# Antibody Fv variants against glutaredoxin

Target, glutaredoxin: MTQNDVMIYSLSTCSHCKSTKRLLNECSVAYDFVDVDLTTGDERKAILDDIKKINPNCTFPTIKINDRVIVGYKEQEIREALGIS

Starting Fv: VH: QVQLVQSGAEVKKPGSSVKVSCKASGGIYSNGVIGWVRQAPGQGLEWVGSVKLFPGTTNYARKFQGRVTITADKSSNIAYMELTSLRFEDTAVYYCARQAQWESEFNPDGYSIFFLVWGQGTTVTVSS VL: QSALTQPPSASGSPGQSVTISCTGTYNDIGSENAVSWYQQHAGKVPKLMIFEVSLRRSGVPDRFSGSKSGNTASLTVSGLQAEDEADYYCSSYDDSRNRVVFGGGTKLTVL

Predicted complex (target, then binder):
């Protein structure tokens, strides 16, 4: 079974970002995240540059599951990328 | 898929230094944290320290304070652990691992920190 | 020195259940901080099995379960199989030192 590496780029007040975290919590999926709006200075700039490389529009959530990028809360695409139904 | 590939085995004399590298492929992020964990022969896992890839912020176990330096080069996605004044007791396998955090809606005040992906390990032997 | 105390060994026959304890203090296991568990087969790298006290990582069989009560976390392996023979480590965060801590490890033998 593939053990997924999951990263969520989010905003702390974004409803679709919360929905993404909730879905992964309910499915017991290990993930990492960053609330970009709670970062500042050079750290925030570096994170935004990372996001733009995989999502040029730099919108939230941007979800990376291994090599796959999902922009926005797309439950079915997220489930498919994780190998869950 | 994220992989952590470490430098090869080292044989060192007491009093010398060793620098182990850990290259991440497949998506280490600016906010990513690399932890270092060692395991002496027949012994358990022991946390050495961690580094945030950008801006390079570190946290060291007290036992290693003053002897360990952990650094990161975000442009190449390589973390390094250097241990100085080596002793026989430093003989161990040294692992790097992607340290992650998780957010629980039910326990928002607690730390949920774990090691998600592990490197293959680097054997460091301190021998005269 | 390990901050979390585990029994050095545990054993069971195929099909039985075994519980491995991990005892700390109110600053780590007894706090709001999560517990994770790692499996290490001989000669292999550790791998994450359980995170957030009781959540199984993707691909981990449901016969592995985690819990905690007070200052003690527990890993239970039910329906014991030969491939479960490995070393098991707990980990948590120690608030008093602002550092990650590991248990001393438990060698699980399948008889």
């Amino acid at each position: 079974m593939t053990q997924n590496d999951v990263m969520i780029y989010s905003l702390s007040t974004c409803s679709h970002c919360k929905s993404t975290k909730r879905l992964l919590n309910e499915c017991s999926v290990a993930y990492d995240f960053v609330d970009v709006d709670l970062t500042t200075g050079d750290e925030r700039k570096a994170i935004l540059d990372d996001i733009k490389k995989i999502n040029p529009n730099c919108t939230f959530p941007t979800i990376k599951i291994n090599d796959r990028v999902i922009v926005g809360y797309k439950e079915q695409e997220i489930r498919e990328a994780l190998g869950i139904s | 898929q994220v992989q952590l590939v470490q430098s090869g085995a080292e044989v060192k004399k007491p009093g010398s230094s060793v620098k182990v590298s850990c290259k991440a492929s497949g998506g280490i992020y600016s906010n990513g944290v690399i932890g270092w964990v060692r395991q002496a022969p027949g012994q358990g896992l022991e946390w050495v320290g961690s580094v945030k890839l950008f801006p390079g912020t570190t946290n060291y176990a007290r036992k290693f304070q003053g002897r360990v330096t952990i650094t990161a080069d975000k442009s190449s996605n390589i973390a390094y652990m250097e241990l100085t004044s080596l002793r026989f007791e430093d003989t161990a396998v040294y692992y790097c691992a992607r340290q992650a955090q998780w957010e629980s809606e039910f326990n928002p005040d607690g730390y949920s920190i774990f090691f998600l992906v592990w490197g293959q390990g680097t054997t460091v032997t301190v021998s005269s | 020195q390990s901050a979390l105390t585990q029994p050095p060994s545990a054993s069971g026959s195929p099909g039985q259940s075994v519980t491995i304890s991990c005892t700390g203090t109110y600053n780590d296991i007894g706090s709001e901080n999560a517990v994770s568990w790692y499996q290490q087969h001989a000669g292999k790298v550790p791998k994450l099995m359980i995170f957030e006290v009781s959540l199984r990582r993707s691909g981990v069989p449901d016969r592995f379960s985690g819990s905690k009560s007070g200052n003690t976390a527990s890993l239970t392996v039910s329906g014991l199989q030969a491939e479960d023979e490995a070393d098991y480590y707990c980990s948590s965060y120690d608030d008093s030192r602002n550092r990650v801590v590991f248990g001393g490890g438990t060698k699980l033998t399948v008889l």

Binder residues are marked HC (heavy chain) or LC (light chain), and unmarked residues belong to the target. Numbering is sequential along each chain.

The starting Fv covered the target's N-terminal loop (Q3, D5), the loop and strand from S28 to V34, and helical patches around N25 and from D42 to D50. Much of this surface is acidic. All structures and outcomes here came from computation, not from experiment.

Each candidate was compared with the parent sequence, meaning the best design up to that point.

## 1. LC position 51

The binder with F to Q at LC position 51 was predicted to bind less avidly than the parent sequence. This framework phenylalanine had rested against S28 and A30. The candidate could not be placed reliably on the target, but a flexible, polar glutamine plausibly covers that loop less well than a ring.

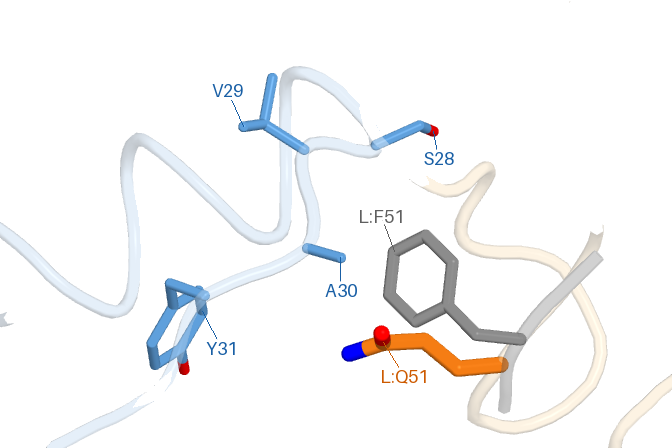
LC F to Q at position 51 near S28 and A30, with the old side chain gray, the new one orange and target residues blue. Throughout, dashed lines are the polar contacts of just the one model drawn; some don't hold up in repeat predictions, and the text doesn't count them.

## 2. HC position 101, LC positions 57 and 58

The changes were Q to D at HC position 101, R to I at LC position 57 and S to A at LC position 58. The computed verdict was destabilizing for binding. HC Q101 had made a backbone hydrogen bond to D32, LC R57 had lain against Q3, and LC S58 had grazed T2. No dependable complex emerged. An aspartate beside D32 could be repelled, though no change was isolated.

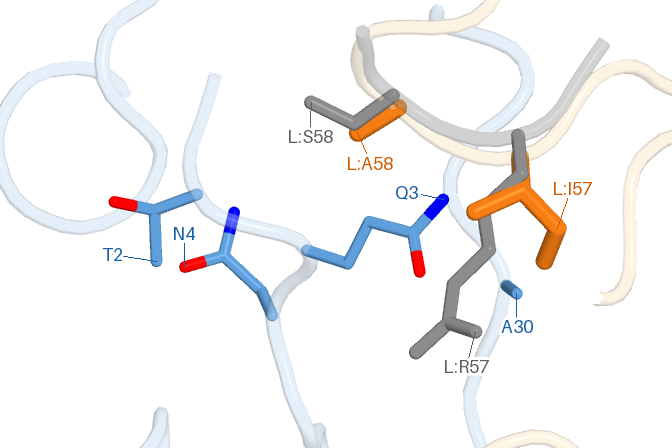
LC R to I at position 57 and S to A at position 58 near T2 and Q3, overlaid on the earlier pose.

## 3. HC positions 30, 101 and 102

Adding S to G at HC position 30, Q to L at HC position 101 and W to R at HC position 102 left predicted binding about the same. The glycine gave up hydrogen bonding to D50, and the leaving glutamine's backbone bond to D32 disappeared. The arginine lay against F33, whereas the tryptophan had covered N25 and Y31. Either these contacts were dispensable or gains offset losses. The parent sequence was kept.

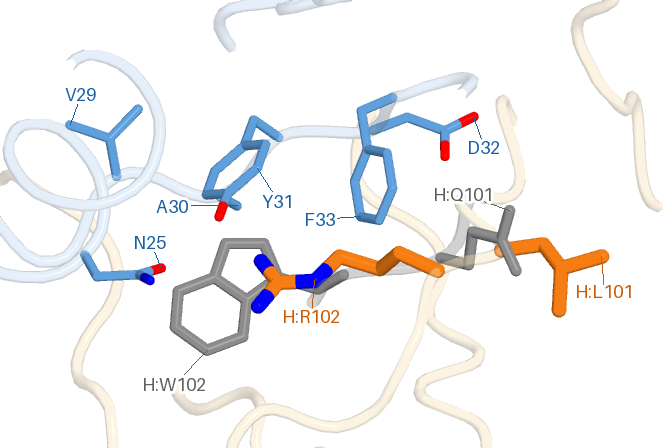
HC W to R at position 102 and Q to L at position 101 near N25, Y31, D32 and F33.

## 4. LC position 57

With R to T at LC position 57, the complex was expected to form about as readily as before. Threonine touched Q3 just as arginine had, so this CDR-L2 position seemed to need neither length nor positive charge. The change was not carried forward.

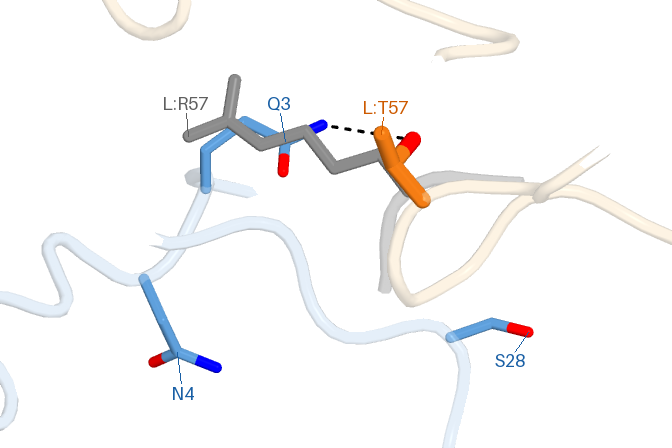
LC R to T at position 57 near Q3, N4 and S28.

## 5. HC position 98

The binder with R to N at HC position 98 was predicted to bind less avidly. This CDR-H3 arginine had formed salt bridges with D5 and D32. The new binding geometry was uncertain, but a short, neutral asparagine cannot replace that charge pairing, which probably explains the decline.

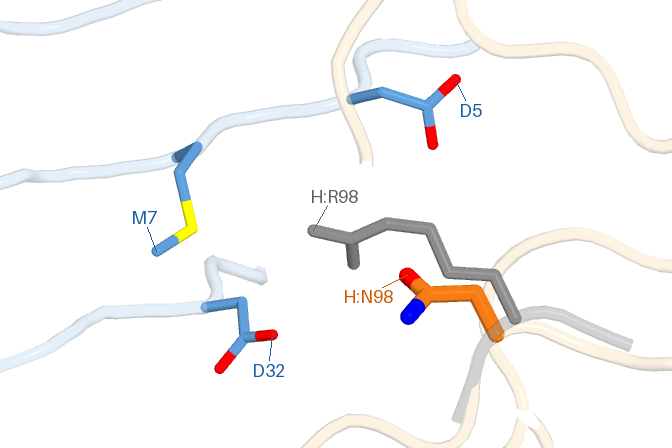
HC R to N at position 98 near D5, M7 and D32.

## 6. HC position 114

The change was F to R at HC position 114, and it was computed to destabilize binding. The CDR-H3 phenylalanine had sat against A30, and the candidate found no convincing placement. An alanine methyl group offers nothing to a charge, so this spot likely prefers a nonpolar partner despite the acidic surroundings.

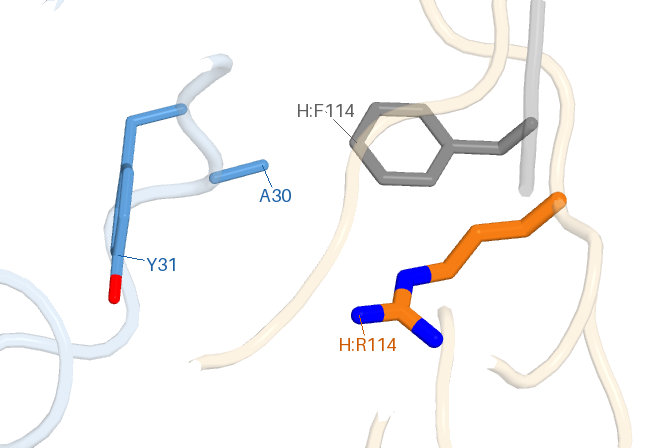
HC F to R at position 114 near A30 and Y31.

## 7. HC position 116

Adding L to E at HC position 116 made predicted binding weaker. Leucine, at the end of CDR-H3, had contacted D5 and A30. The candidate's complex was too uncertain to interpret, but glutamate would both remove a nonpolar surface and bring negative charge toward D5.

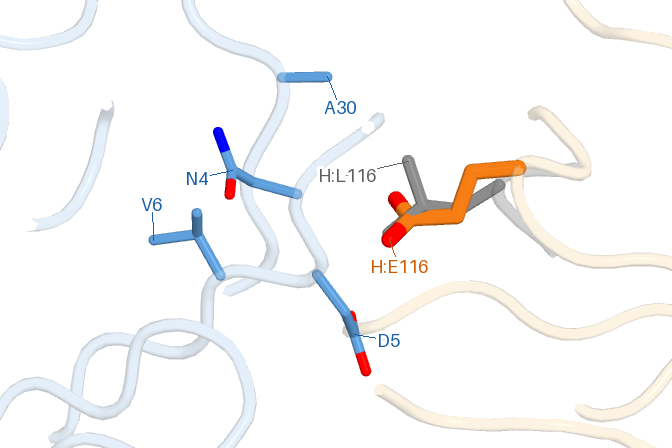
HC L to E at position 116 near D5 and A30, overlaid on the earlier pose.

## 8. HC positions 26 and 54, LC position 57

With G to E at HC position 26, F to R at HC position 54 and R to S at LC position 57, the complex was expected to form less readily. HC G26 had only skimmed K64 and D67, while HC F54 had covered D42, E43 and A46 and LC R57 had met Q3. Losing the ring was a plausible cause, but without a trustworthy pose the changes could not be separated.

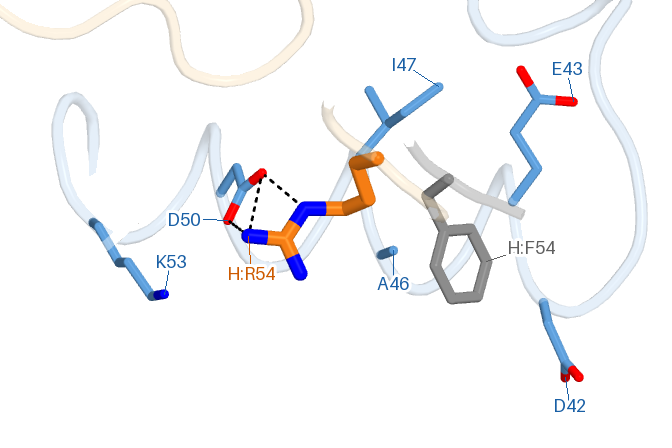
HC F to R at position 54 near D42, E43, A46 and D50.

## 9. HC position 98, LC positions 57 and 58

The binder with R to P at HC position 98, R to Y at LC position 57 and S to Y at LC position 58 was predicted to bind less avidly. Again no placement was reliable. Proline removed the charge that had paired with D5 and D32, echoing candidate 5, and the tyrosines may also have crowded T2 and Q3.

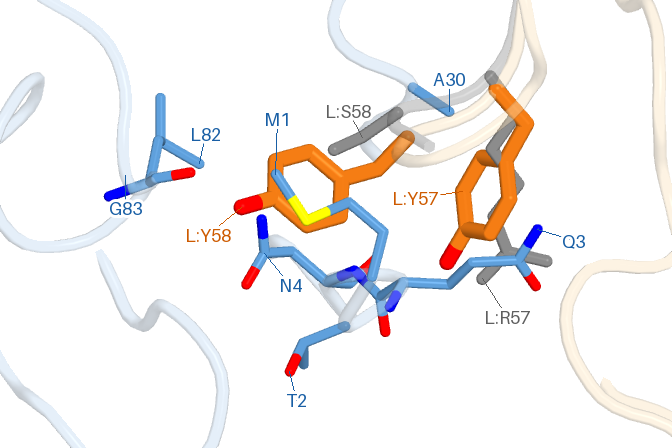
LC S to Y at position 58 and R to Y at position 57 near T2 and Q3, overlaid on the earlier pose.

## 10. HC position 102

The change was W to Q at HC position 102. The computed verdict was strongly stabilizing for binding. Tryptophan had simply lain against N25 and Y31. Glutamine kept the Y31 contact and hydrogen-bonded to N25 and the Y31 backbone, suggesting that its amide suited these polar groups better than a bulky ring.

Elsewhere, HC E105 reached N25 and HC Y29 gained a hydrogen bond to D5, while HC R98 lost its D5 salt bridge. This candidate became the parent sequence.

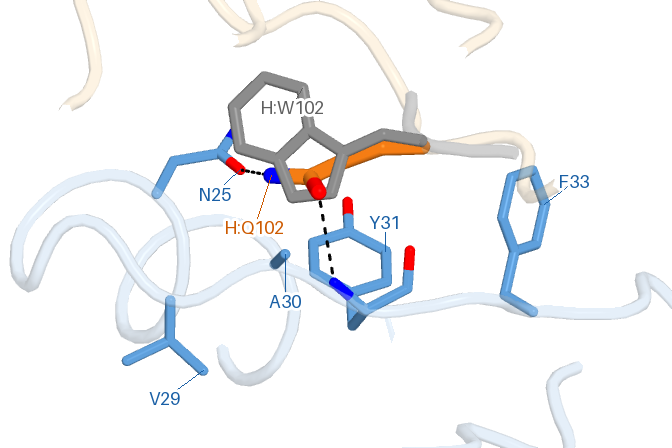
HC W to Q at position 102 near N25 and Y31.

## 11. HC position 105

Adding E to L at HC position 105 made predicted binding weaker. Both side chains touched N25, so the local contact explained little. The loss may have been indirect, since LC L55 left N25 and HC Y29 lost its hydrogen bond to D5.

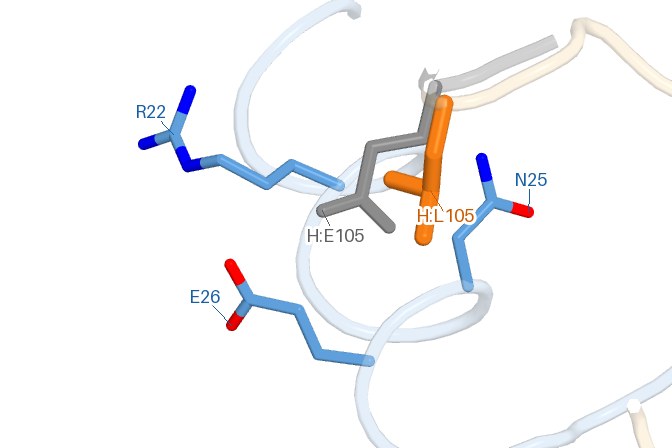
HC E to L at position 105 near R22, N25 and E26.

## 12. HC positions 27 and 31, LC position 51

With G to Y at HC position 27, N to L at HC position 31 and F to Y at LC position 51, the complex was expected to form much less readily. HC Y27 added only glancing contact. HC L31 kept I47 but traded V34 for the charged E43. LC Y51 retained A30 but let go of S28 and V29, and LC L55 also lost its contacts. Poorer coverage of that loop may have contributed, though no single change could be blamed.

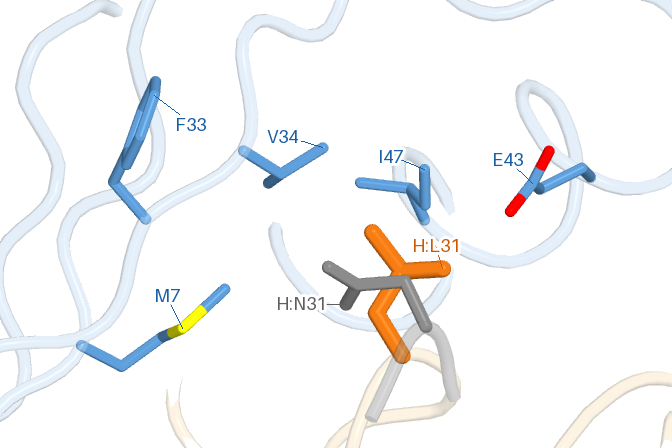
HC N to L at position 31 near V34, E43 and I47.

## 13. HC position 29

The binder with Y to S at HC position 29 was predicted to bind less avidly. The CDR-H1 tyrosine had leaned on M7 and hydrogen-bonded to D5, whereas serine touched only Y9. Serine keeps a hydroxyl but apparently lacked the reach and surface to serve the same site.

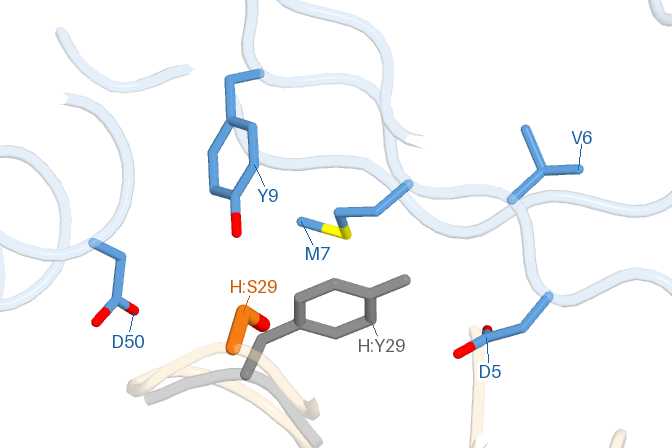
HC Y to S at position 29 near D5, M7 and Y9.

## 14. HC position 54

The change was F to R at HC position 54, this time alone, and it was computed to be strongly destabilizing for binding. The CDR-H2 ring had spanned D42, E43 and A46. Arginine kept A46 but shifted toward D50, forming a salt bridge close to the like-charged K53. HC S30 also lost its backbone bond to D50. The new ion pair seemed a poor trade for flat packing along the helix.

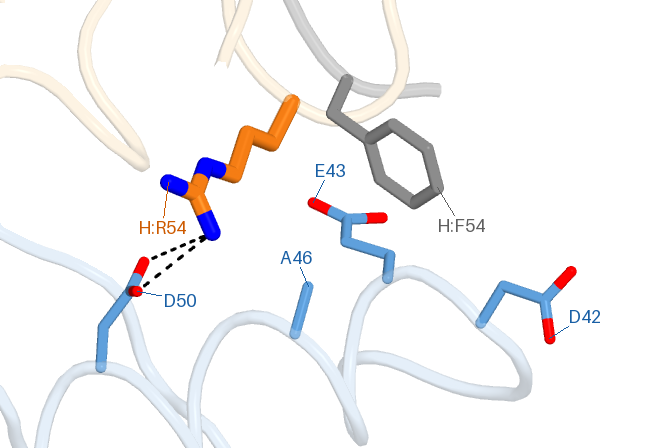
HC F to R at position 54 near D42, E43, A46 and D50.

## 15. HC position 102

Adding Q to T at HC position 102 made predicted binding much weaker. Threonine still touched Y31, but the hydrogen bonds to N25 and the Y31 backbone were gone. Polarity alone was apparently insufficient, and the position probably needed glutamine's reach and amide.

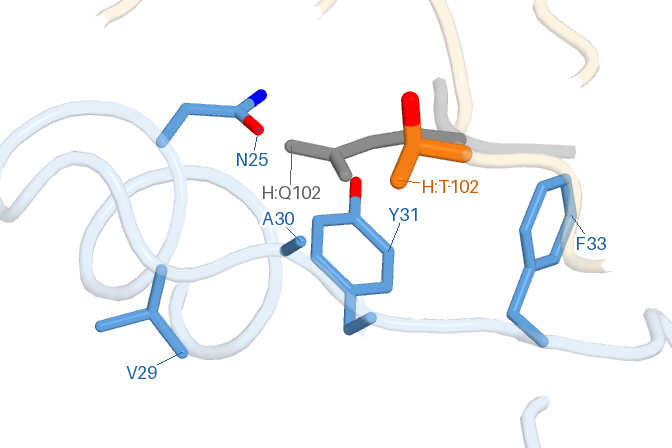
HC Q to T at position 102 near N25 and Y31.

## 16. HC position 100

With A to V at HC position 100, the complex was expected to form much less readily. Valine contacted D32 as alanine had, but the adjacent HC Q101 lost its backbone hydrogen bond to D32. In this setting, valine may have nudged CDR-H3 out of alignment with the strand.

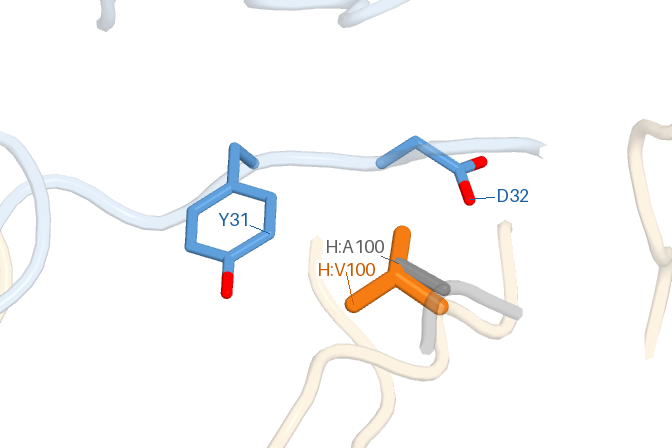
HC A to V at position 100 near Y31 and D32.

## 17. HC positions 30, 101 and 103

The binder with S to M at HC position 30, Q to Y at HC position 101 and E to D at HC position 103 was predicted to bind far less avidly. Methionine touched D50 without serine's hydrogen bonds. Tyrosine kept the backbone bond to D32 but lost F33, and aspartate preserved the K21 salt bridge. Candidate 3 had tolerated losing the D50 bonds, so methionine's bulk or the other changes may have mattered more.

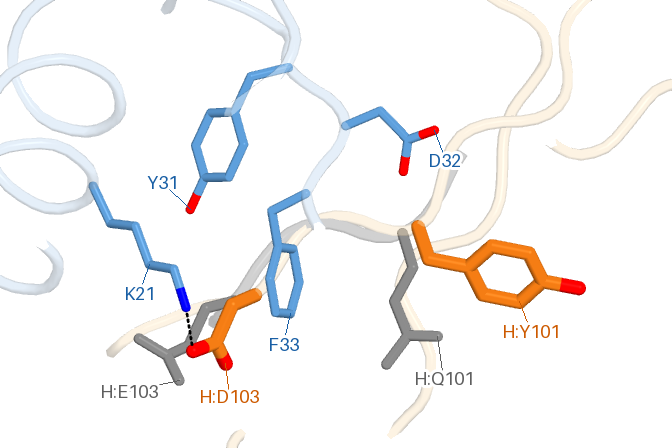
HC E to D at position 103 and Q to Y at position 101 near K21, D32 and F33.

## 18. HC positions 100 and 105, LC position 57

The changes were A to I at HC position 100, E to L at HC position 105 and R to N at LC position 57. The computed verdict was stabilizing for binding, and they were kept. Isoleucine only brushed Y31 and D32, leucine stayed against N25, and asparagine preserved the hydrogen bond that arginine had made to Q3. HC R98 regained its D5 salt bridge, while HC Q1 and HC L116 engaged Q3.

The same leucine alone had been unfavorable, as had valine at HC position 100. A joint resettling toward the target's N-terminus may explain the gain, which could not be credited to any one change.

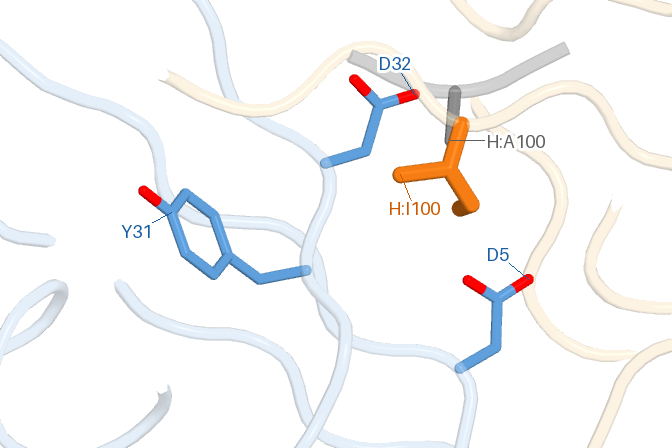
HC A to I at position 100 near D5, Y31 and D32.

## Final design

Candidate 18 was the best overall, with a confidently modelled interface and far better predicted binding than the start. It carried HC I100, HC Q102, HC L105 and LC N57.

Final Fv: VH: QVQLVQSGAEVKKPGSSVKVSCKASGGIYSNGVIGWVRQAPGQGLEWVGSVKLFPGTTNYARKFQGRVTITADKSSNIAYMELTSLRFEDTAVYYCARQIQQESLFNPDGYSIFFLVWGQGTTVTVSS VL: QSALTQPPSASGSPGQSVTISCTGTYNDIGSENAVSWYQQHAGKVPKLMIFEVSLRNSGVPDRFSGSKSGNTASLTVSGLQAEDEADYYCSSYDDSRNRVVFGGGTKLTVL

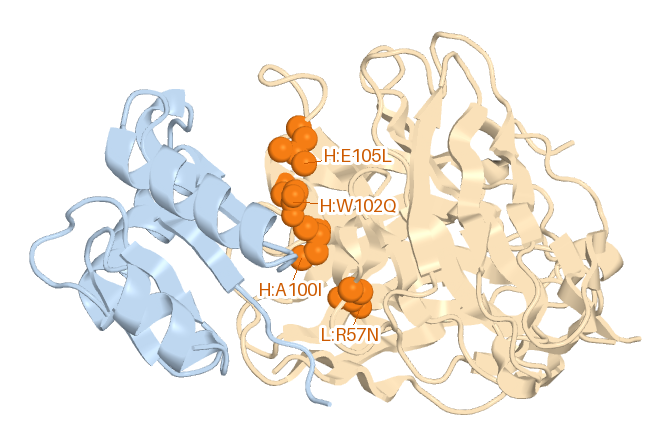
The final complex, with the target pale blue, the binder pale orange and side chains differing from the start as orange spheres.

## What the target wants

The predictions favored glutamine at HC position 102, hydrogen-bonding to N25 and the Y31 backbone, and arginine at HC position 98, paired with D32 and, less consistently, D5. They also favored ring or nonpolar surfaces: HC F54 along the D42 to A46 helix, HC Y29 on M7, HC F114 and LC F51 at A30, and HC L116 by the N-terminal loop. HC E103 paired with K21, though its value was never isolated, and LC position 57 accepted smaller polar residues.

The predictions argued against replacing those packing residues with charged or smaller polar ones, even where the acidic surface seemed to invite arginine, and against threonine at HC position 102. Larger or more hydrophobic residues at HC positions 100 and 105 were favored only within a combination, so they should not be assumed to help alone.